Mutating a minibinder against a Loigolactobacillus helicase helix-turn-helix domain-containing protein

Target sequence: MADYFYLLILFDQQQWRRPLALKALLKGRRTVSNLYAGLDYGLLSLYQLLPHLPAEKFEQALRQLVEAGLIAQQGRQARLTVAGQKAKVAANKQLFLPQHYAGLKFQNSREFIARLFLVTQASSELKKHNRHYFPLAVAWSTQQAVKNWLRQQNAQTLVSQLHQEWYLLFATLPQWQADYYSQFLLGHQVQPASTQQADHWFAWSSLTGELVRQDTVHWFLQQVTAAPEQFPLLTSLWQPLATGPLGTSAAQTMTLCQQGLSLTEISRQRRIKQNTLKEHLLEAAILLPDFPFDHYLTASTRRQLTTIFADQPLATWKFSQLAATDLSFFDYRLFQIQKRKAHD

Starting minibinder, 93 residues: MRRRFSPADLYRLAERRGLARFFAPDPSGRPRRSRPLSPSEQRTFARGLRELFREYGIDPDDPIVRRLIDRMARTGIPSALRELVLYLQFEAA

Modelled complex:
């Protein structure tokens, strides 16, 4: 099955969706508009799955599906045709689809695995008493982080403990996935296969291989975070990289909000415009399961919005319907987010 | 600076012998269409694996390595690859 059939997974037969919003979500664009689309389509988990996806590749794949009669386009929106829905069912059975990938939860997973491979190389060379090896080619900051981490470890137990933790991780995978992923380990006696070689050997595309690798690392992080006492080394490697789902600046805004500061106070203290702070709040409203909507939408505001939109379907709401009111775009968007999350 | 063994070397051996398609699993779990190797083909591939490991200084007569060679020849390279790599990485002398 050709790689462009992967796009069928992103579309729906009943719901019109914006292809540009889907592309932005896959690439990791964090605008409120794109995050809301991800929420509305139920695809937020795919955030930053393909950060290097060439725009022309996405557009070409979309054209191929339209030409094949599998996707119907109308303006800037698209949906599956009846034939497209059948092809999506077939694609679900034949293509590898990520099962564990959680891009907003494990945002630093690429740095984590780079550190883990370098630690694995270093541990293998230590076992052989070799101090004259060429370390894995990674960023200098990654090398420094690993060097500092290694200094904190017990050299007498590092190798055996790291072996145990790798064994436990691979034991949680299907045999084919553990065998595939093990090809990338580096050590004194073992050079890794390239991703090109491994994907060729497993008879799948480079896109499928990327999805398998990302899903595997996210599964590893789920295991480590669920049972940290079974993974003391991996936990210590992950902890400095762990973040919440928010971007760094939005997370700082929310911390100050939780301390009781007003948006005016935060704006002054951080020297950030209030419109930017409102965008941070909207990002938090989309991404945090326990966002305090009642703190930012008064009962009066909520009543006005409820009256104006009444039984109108959420998909048909327009900000222009508030033109006769003093309600802001922030009020509108926050209410829209609340209603969308209440439907789930 | 001796060249190290890579899993890619197993693939090159299989490709040179026209066997690569018999060793790739289907990620969906569906059965492969190609036939399994005959006992003669298994012995020939196992011999090739032993020669390959000797070239890299990996003892093919090590009981663990020997068992993994036999499994790869019988069932396919992916069936033993994780165990081989972990053994070489952490346990082999």
């Amino acid at each position: 099955m050709a790689d462009y059939f992967y796009l069928l997974i992103l579309f729906d037969q009943q719901q019109w969706r914006r292809p540009l919003a889907l592309k932005a979500l896959l690439k990791g664009r964090r605008t409120v508009s794109n995050l809301y689309a991800g929420l509305d389509y139920g695809l937020l988990s795919l955030y930053q799955l393909l950060p290097h996806l060439p725009a022309e590749k996405f557009e070409q794949a979309l054209r191929q599906l339209v030409e094949a009669g599998l996707i119907a386009q109308q303006g800037r929106q698209a949906r599956l045709t009846v034939a497209g829905q059948k092809a999506k069912v077939a694609a679900n059975k034949q293509l590898f689809l990520p099962q564990h990938y959680a891009g907003l939860k494990f945002q630093n997973s690429r740095e984590f695995i780079a550190r883990l491979f370098l630690v694995t190389q270093a541990s293998s060379e230590l076992k052989k008493h070799n101090r004259h090896y060429f370390p894995l080619a990674v960023a200098w900051s990654t090398q420094q982080a690993v060097k500092n981490w290694l200094r904190q470890q017990n050299a007498q137990t590092l190798v055996s403990q790291l072996h145990q933790e790798w064994y436990l991780l691979f034991a949680t995978l299907p045999q084919w996935q553990a065998d595939y992923y093990s090809q990338f380990l580096l050590g004194h006696q073992v050079q890794p296969a390239s991703t090109q070689q491994a994907d060729h050997w497993f008879a799948w595309s480079s896109l499928t291989g990327e999805l398998v690798r990302q899903d595997t690392v996210h599964w590893f992080l789920q295991q480590v975070t669920a049972a940290p006492e079974q993974f003391p080394l991996l936990t210590s490697l992950w902890q400095p990289l762990a973040t919440g789902p928010l971007g760094t600046s939005a997370a700082q805004t929310m911390t100050l909000c939780q301390q009781g500061l007003s948006l005016t106070e935060i704006s002054r203290q951080r020297r950030i415009k209030q419109n930017t702070l409102k965008e941070h709040l909207l990002e938090a409203a989309i991404l945090l399961p326990d966002f305090p909507f009642d703190h930012y939408l008064t009962a009066s505001t909520r009543r006005q919005l409820t009256t104006i939109f009444a039984d109108q379907p959420l998909a048909t709401w327009k900000f222009s319907q508030l033109a006769a009111t003093d309600l802001s775009f922030f009020d509108y968007r926050l209410f829209q987010i609340q209603k969308r999350k209440a439907h789930d | 600076m001796r060249r190290r063994f890579s899993p890619a070397d197993l693939y090159r051996l299989a490709e040179r012998r026209g066997l690569a398609r018999f060793f790739a699993p289907d990620p969906s779990g569906r059965p492969r269409r190609s036939r399994p190797l005959s006992p003669s083909e298994q012995r020939t591939f196992a011999r090739g694996l032993r020669e390959l490991f000797r070239e890299y200084g990996i003892d093919p007569d090590d009981p663990i390595v020997r068992r993994l060679i036999d499994r790869m020849a019988r069932t396919g390279i992916p069936s033993a690859l994780r165990e081989l790599v972990l053994y070489l990485q952490f346990e082999a002398a």

The binder's fifth helix lies against a largely hydrophobic surface formed by target L162, H163, W166, F170 and L185, and begins beside target D179. The binder's N-terminal loop pairs its backbone with the target loop at Q189 and Q191, while its first helix meets target Q183 and W201. All structures and binding changes here are computed, and none has been observed experimentally.

Mutations always refer to the binder. Each design is built on the working design, the best so far, and compared with it.

What F5L/Y11R/Q42R does is sharply reduce predicted binding. F5 had made the backbone hydrogen bonds to target Q189 and Q191, Y11 had rested against target W201, and Q42 had no lasting contact. The variant cannot be placed reliably on the target, so the cause remains open.

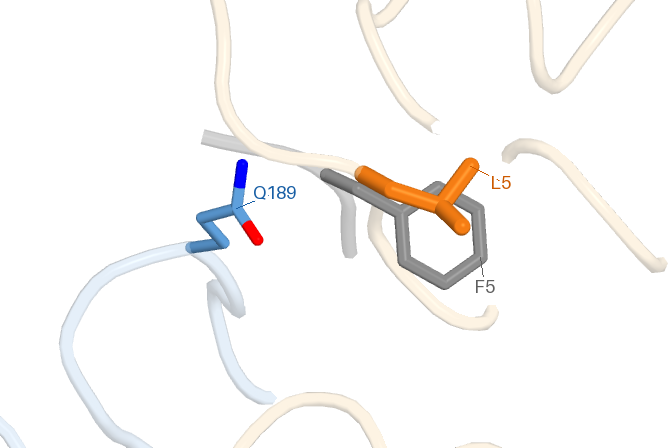
F5L beside target Q189, with the old side chain in gray, the new one in orange and the target in blue. In every panel, a dashed line is a polar contact in that particular model; the text follows the consensus of the predictions, so the two can differ.

Versus the working design, R4S/F23R/E91H is predicted to bind worse. R4 had reached along target Q189 to Q191 and hydrogen-bonded to the backbone of G187, whereas the short serine touches only Q191. H91 adds a hydrogen bond to target H163, and position 23 stays off the interface. Binder S6, E15 and A93 also lose hydrogen bonds, which may outweigh that gain.

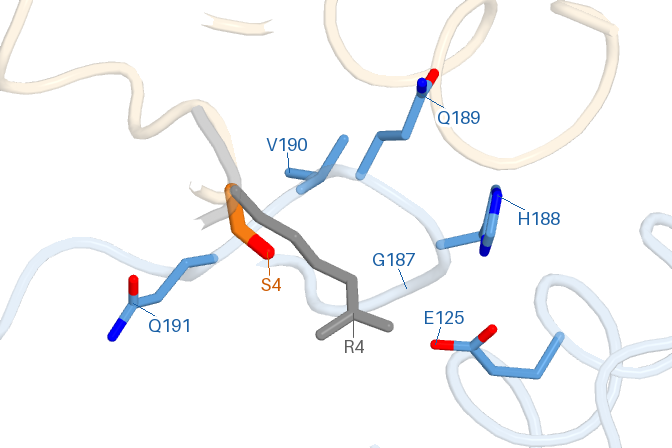
R4S with target E125 and the loop from G187 to Q191.

Once A20G/L86I/E91L is made, the modelled interaction is badly undermined. L86 had touched target W166 and F170, but isoleucine, which branches closer to the backbone, keeps only F170. Backbone hydrogen bonds to target Q175 and D179 disappear too, suggesting that the fifth helix sits less well. L91 still meets target H163. G20 makes no contact, although glycine can destabilize a helix.

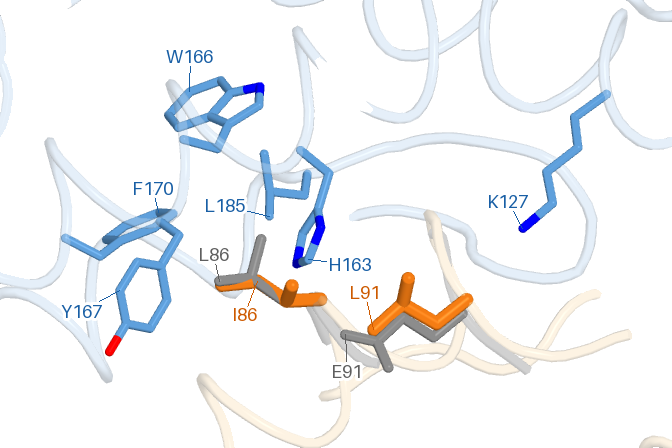
L86I and E91L near target H163, W166 and F170.

All told, the Y11W/S28R/E91L variant is predicted to bind more strongly. W11 stays against target W201 and adds a hydrogen bond to Q183, a pairing that suits a broad ring with an NH donor. Loop residue S28 had no stable contact, but the longer arginine reaches target K93 and hydrogen-bonds to the backbone of target N92 and L95. L91 keeps the contact with target H163. Since E91L also appeared in the previous design, the other two mutations are the likelier contributors. This becomes the working design.

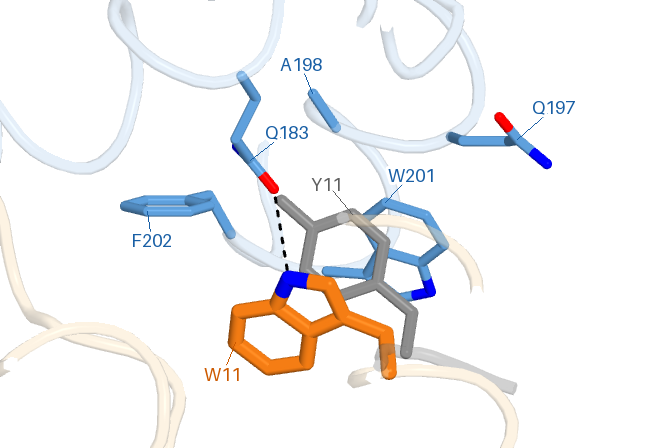
Y11W near target Q183 and W201.

The predicted effect of A8I/R12Y/A24D on binding is strongly negative. I8 adds target Q197 to alanine's contact with W201, and Y12 moves onto W201 from a marginal contact with Q197. D24 loses alanine's faint touch on W201. Meanwhile, binder W11 loses its hydrogen bond to target Q183, and binder P25 leaves target W176. The extra bulk around W201 may displace neighbors that already fit.

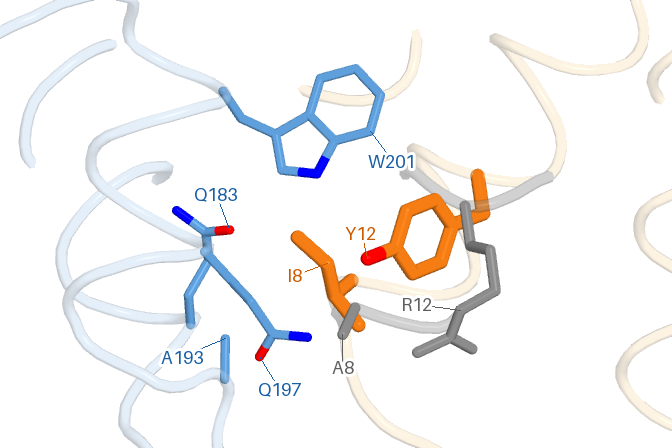
A8I and R12Y near target Q197 and W201.

In the presence of S6A/F90E, modelled binding appears greatly diminished, and no dependable complex emerges. S6 had hydrogen-bonded to the backbone of target Q191, which an alanine side chain cannot do. F90 had nestled against target L162, H163 and W166. Burying a charged glutamate there would be costly, making F90E the likelier culprit.

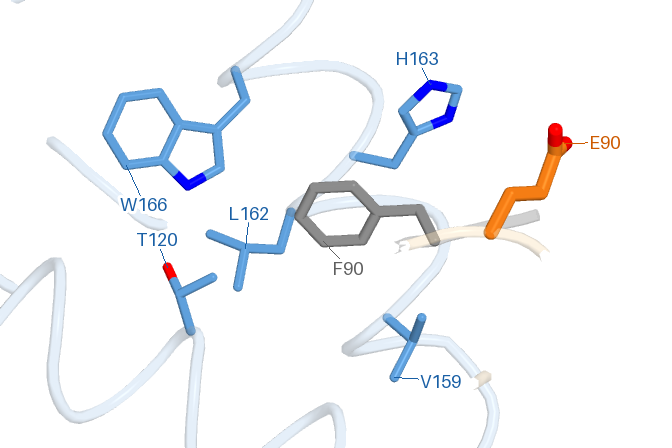
F90E, laid onto the earlier design's pose, among target L162, H163 and W166.

What R4S/E15D/L91H does is weaken predicted binding considerably. In the working design, R4 forms a salt bridge with target E125 and a hydrogen bond to the backbone of H188, and serine keeps neither. D15, one carbon shorter than glutamate, loses the hydrogen bond to target W201. H91 again hydrogen-bonds to target H163, and binder S6 again loses its bond to Q191. Serine 4 and histidine 91 have now appeared together twice, so their effects cannot be separated.

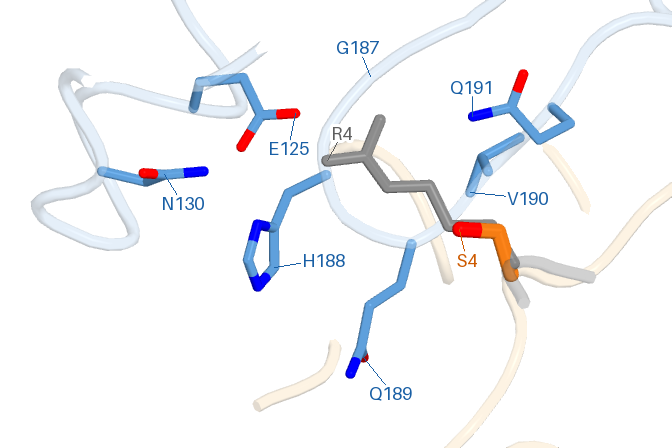
R4S with target E125, H188 and Q189.

Versus the working design, R82H/A93P is predicted to bind better. At the start of the fifth helix, H82 retains arginine's contacts with target F170 and A178 and its backbone hydrogen bond to D179, and adds a side-chain hydrogen bond to D179. A compact, polar ring plausibly suits this spot between an aromatic group and an acid. P93 keeps the backbone bond to target K128, loses the one to Q189, and may stiffen the tail. Both mutations are carried forward.

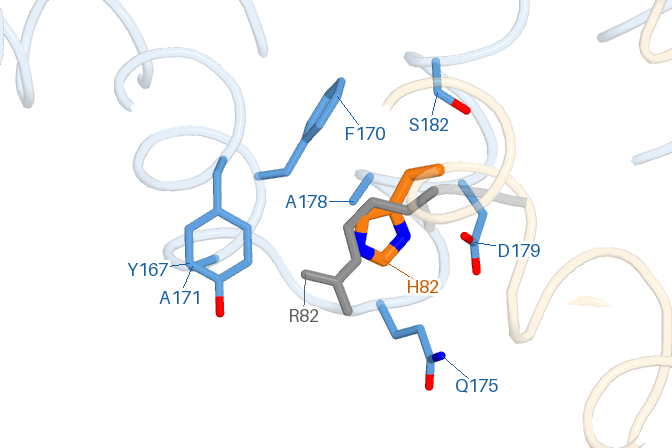
R82H among target F170, A178 and D179.

Once P7F/Q89L is made, the modelled interaction stays about as strong as before. F7 extends proline's contact with target Q183 to V190, P192, A193 and W201. L89 trades glutamine's hydrogen bond to the backbone of target L186 for a backbone bond to S124 and contacts with S124, L185, L186, G187 and V190. However, binder S6 lets go of target Q191, and binder F90 leaves V159. A broader contact surface brings no clear gain here, and neither mutation is kept.

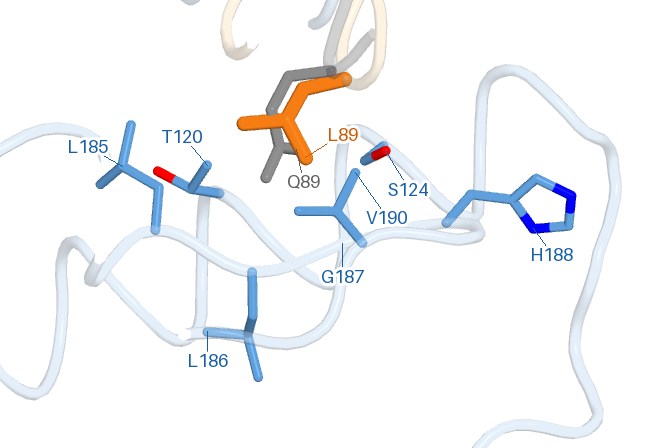
Q89L among target S124, L185, L186 and V190.

All told, the A8R/W11Y/L81F variant is predicted to bind more weakly. R8 still touches target W201, Y11 both meets W201 and hydrogen-bonds to Q183, and F81 reproduces leucine's contacts with target D179 and Q183. Binder S6 loses its hydrogen bond to target Q191, but otherwise the contacts do little to explain the decline.

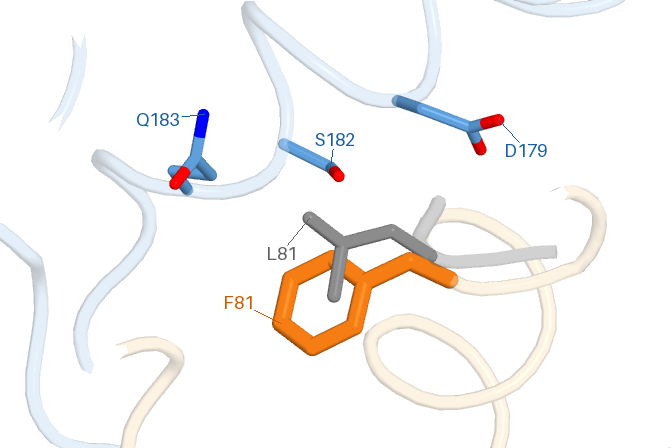
L81F beside target D179, S182 and Q183.

The predicted effect of L86K/A92P on binding is severely negative, leaving no trustworthy binding position. L86 had sat among target W166, Y167 and F170, where lysine would bring a charge into a greasy site. A92 had made a backbone hydrogen bond to target K128, and proline could distort this end of the chain. Either change might be responsible.

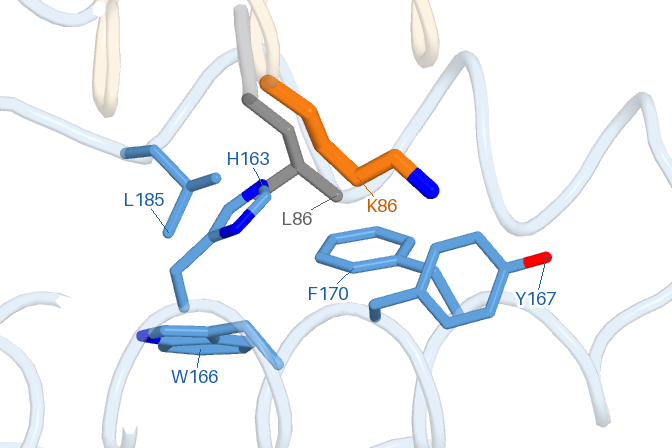
L86K near target W166, Y167 and F170.

In the presence of A80S/L86Y, modelled binding appears much diminished, and the binder's placement is again uncertain. A80 had only grazed target Q175 and D179, so the change at position 86 is the stronger suspect. Tyrosine is probably too large for the space that leucine fills among the target's aromatic rings.

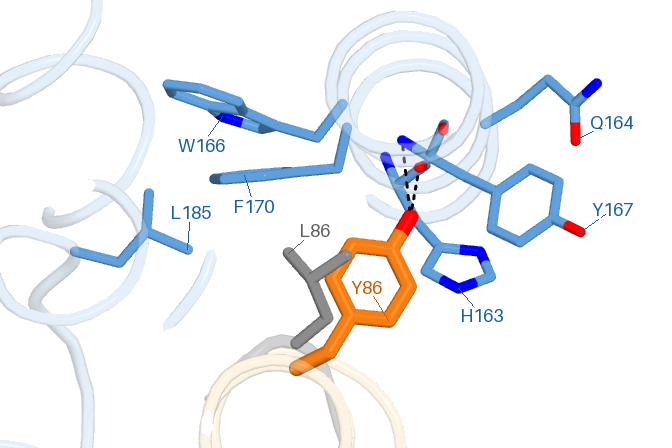
L86Y near target H163, W166, Y167 and F170.

What R4P/T75R/Q89L does is boost predicted binding. L89 again settles against target L185, L186, G187 and V190 and makes a backbone hydrogen bond to S124, filling a largely nonpolar niche. P4 gives up arginine's contact with target V190 but keeps Q189 and Q191, and its rigidity may steady the N-terminal loop. Position 75 stays off the interface, while binder S79 gains a backbone bond to target D179. Q89L gave no net gain alongside P7F, so its accompanying mutations seem to matter. All three enter the working design.

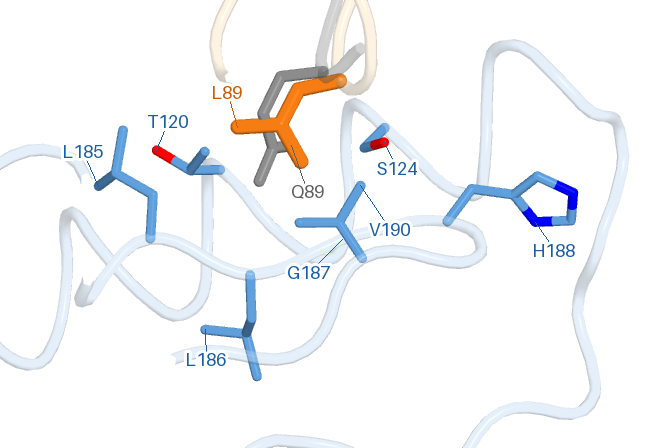
Q89L with target S124, L185, L186, G187 and V190.

Versus the working design, S6T/L86S/F90Y is predicted to bind far worse. T6 restores a hydrogen bond to the backbone of target Q191. S86 hydrogen-bonds to target H163 but abandons W166, Y167 and F170. Y90 keeps target H163 and W166 and gains V159, while losing T120 and L162. Binder L89 also loses its bond to target S124. The new polar contacts apparently cannot replace the lost hydrophobic fit.

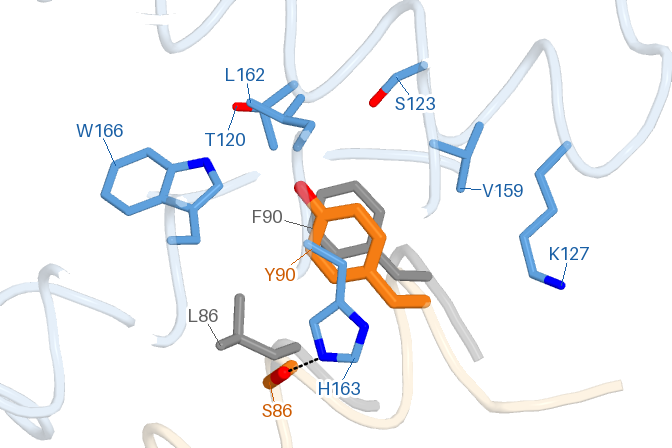
F90Y and L86S near target T120, L162, H163, W166 and F170.

The best design overall carries R4P/Y11W/S28R/T75R/R82H/Q89L/E91L/A93P. It is predicted to bind far better than the starting design, with a confidently modelled interface.

Final sequence: MRRPFSPADLWRLAERRGLARFFAPDPRGRPRRSRPLSPSEQRTFARGLRELFREYGIDPDDPIVRRLIDRMARRGIPSALHELVLYLLFLAP

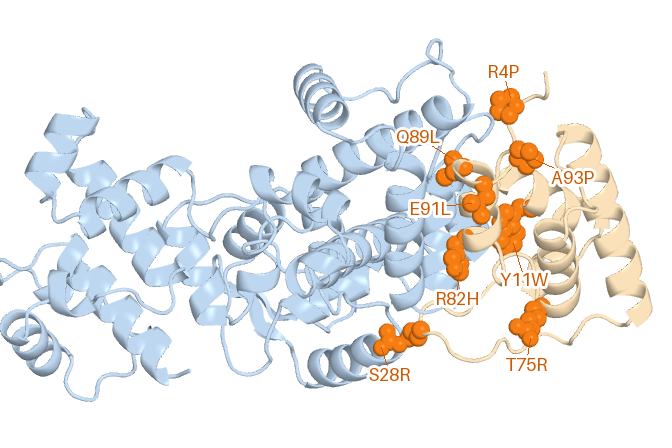
The final complex, with the target in pale blue, the binder in pale orange and the changed side chains as orange spheres.

For this target, the predictions favor a well-fitted hydrophobic face on the binder's fifth helix: leucine 86 against target W166, Y167 and F170, phenylalanine 90 against L162, H163 and W166, and leucine 89 beside L185 and V190. They also favor a histidine at 82 that can hydrogen-bond to target D179, a tryptophan at 11 spanning Q183 and W201, and an arginine at 28 reaching the backbone of N92 and L95. Binder F5 should keep its backbone pairing with target Q189 and Q191, with proline acceptable at 4. Because the mutations came in groups, these individual preferences are inferences.

The predictions disfavor charged, polar, bulkier or beta-branched replacements at 86, polar or charged replacements at 90, and larger side chains at position 8 beside target W201. An added contact seems worthwhile only when the neighboring residues stay well seated.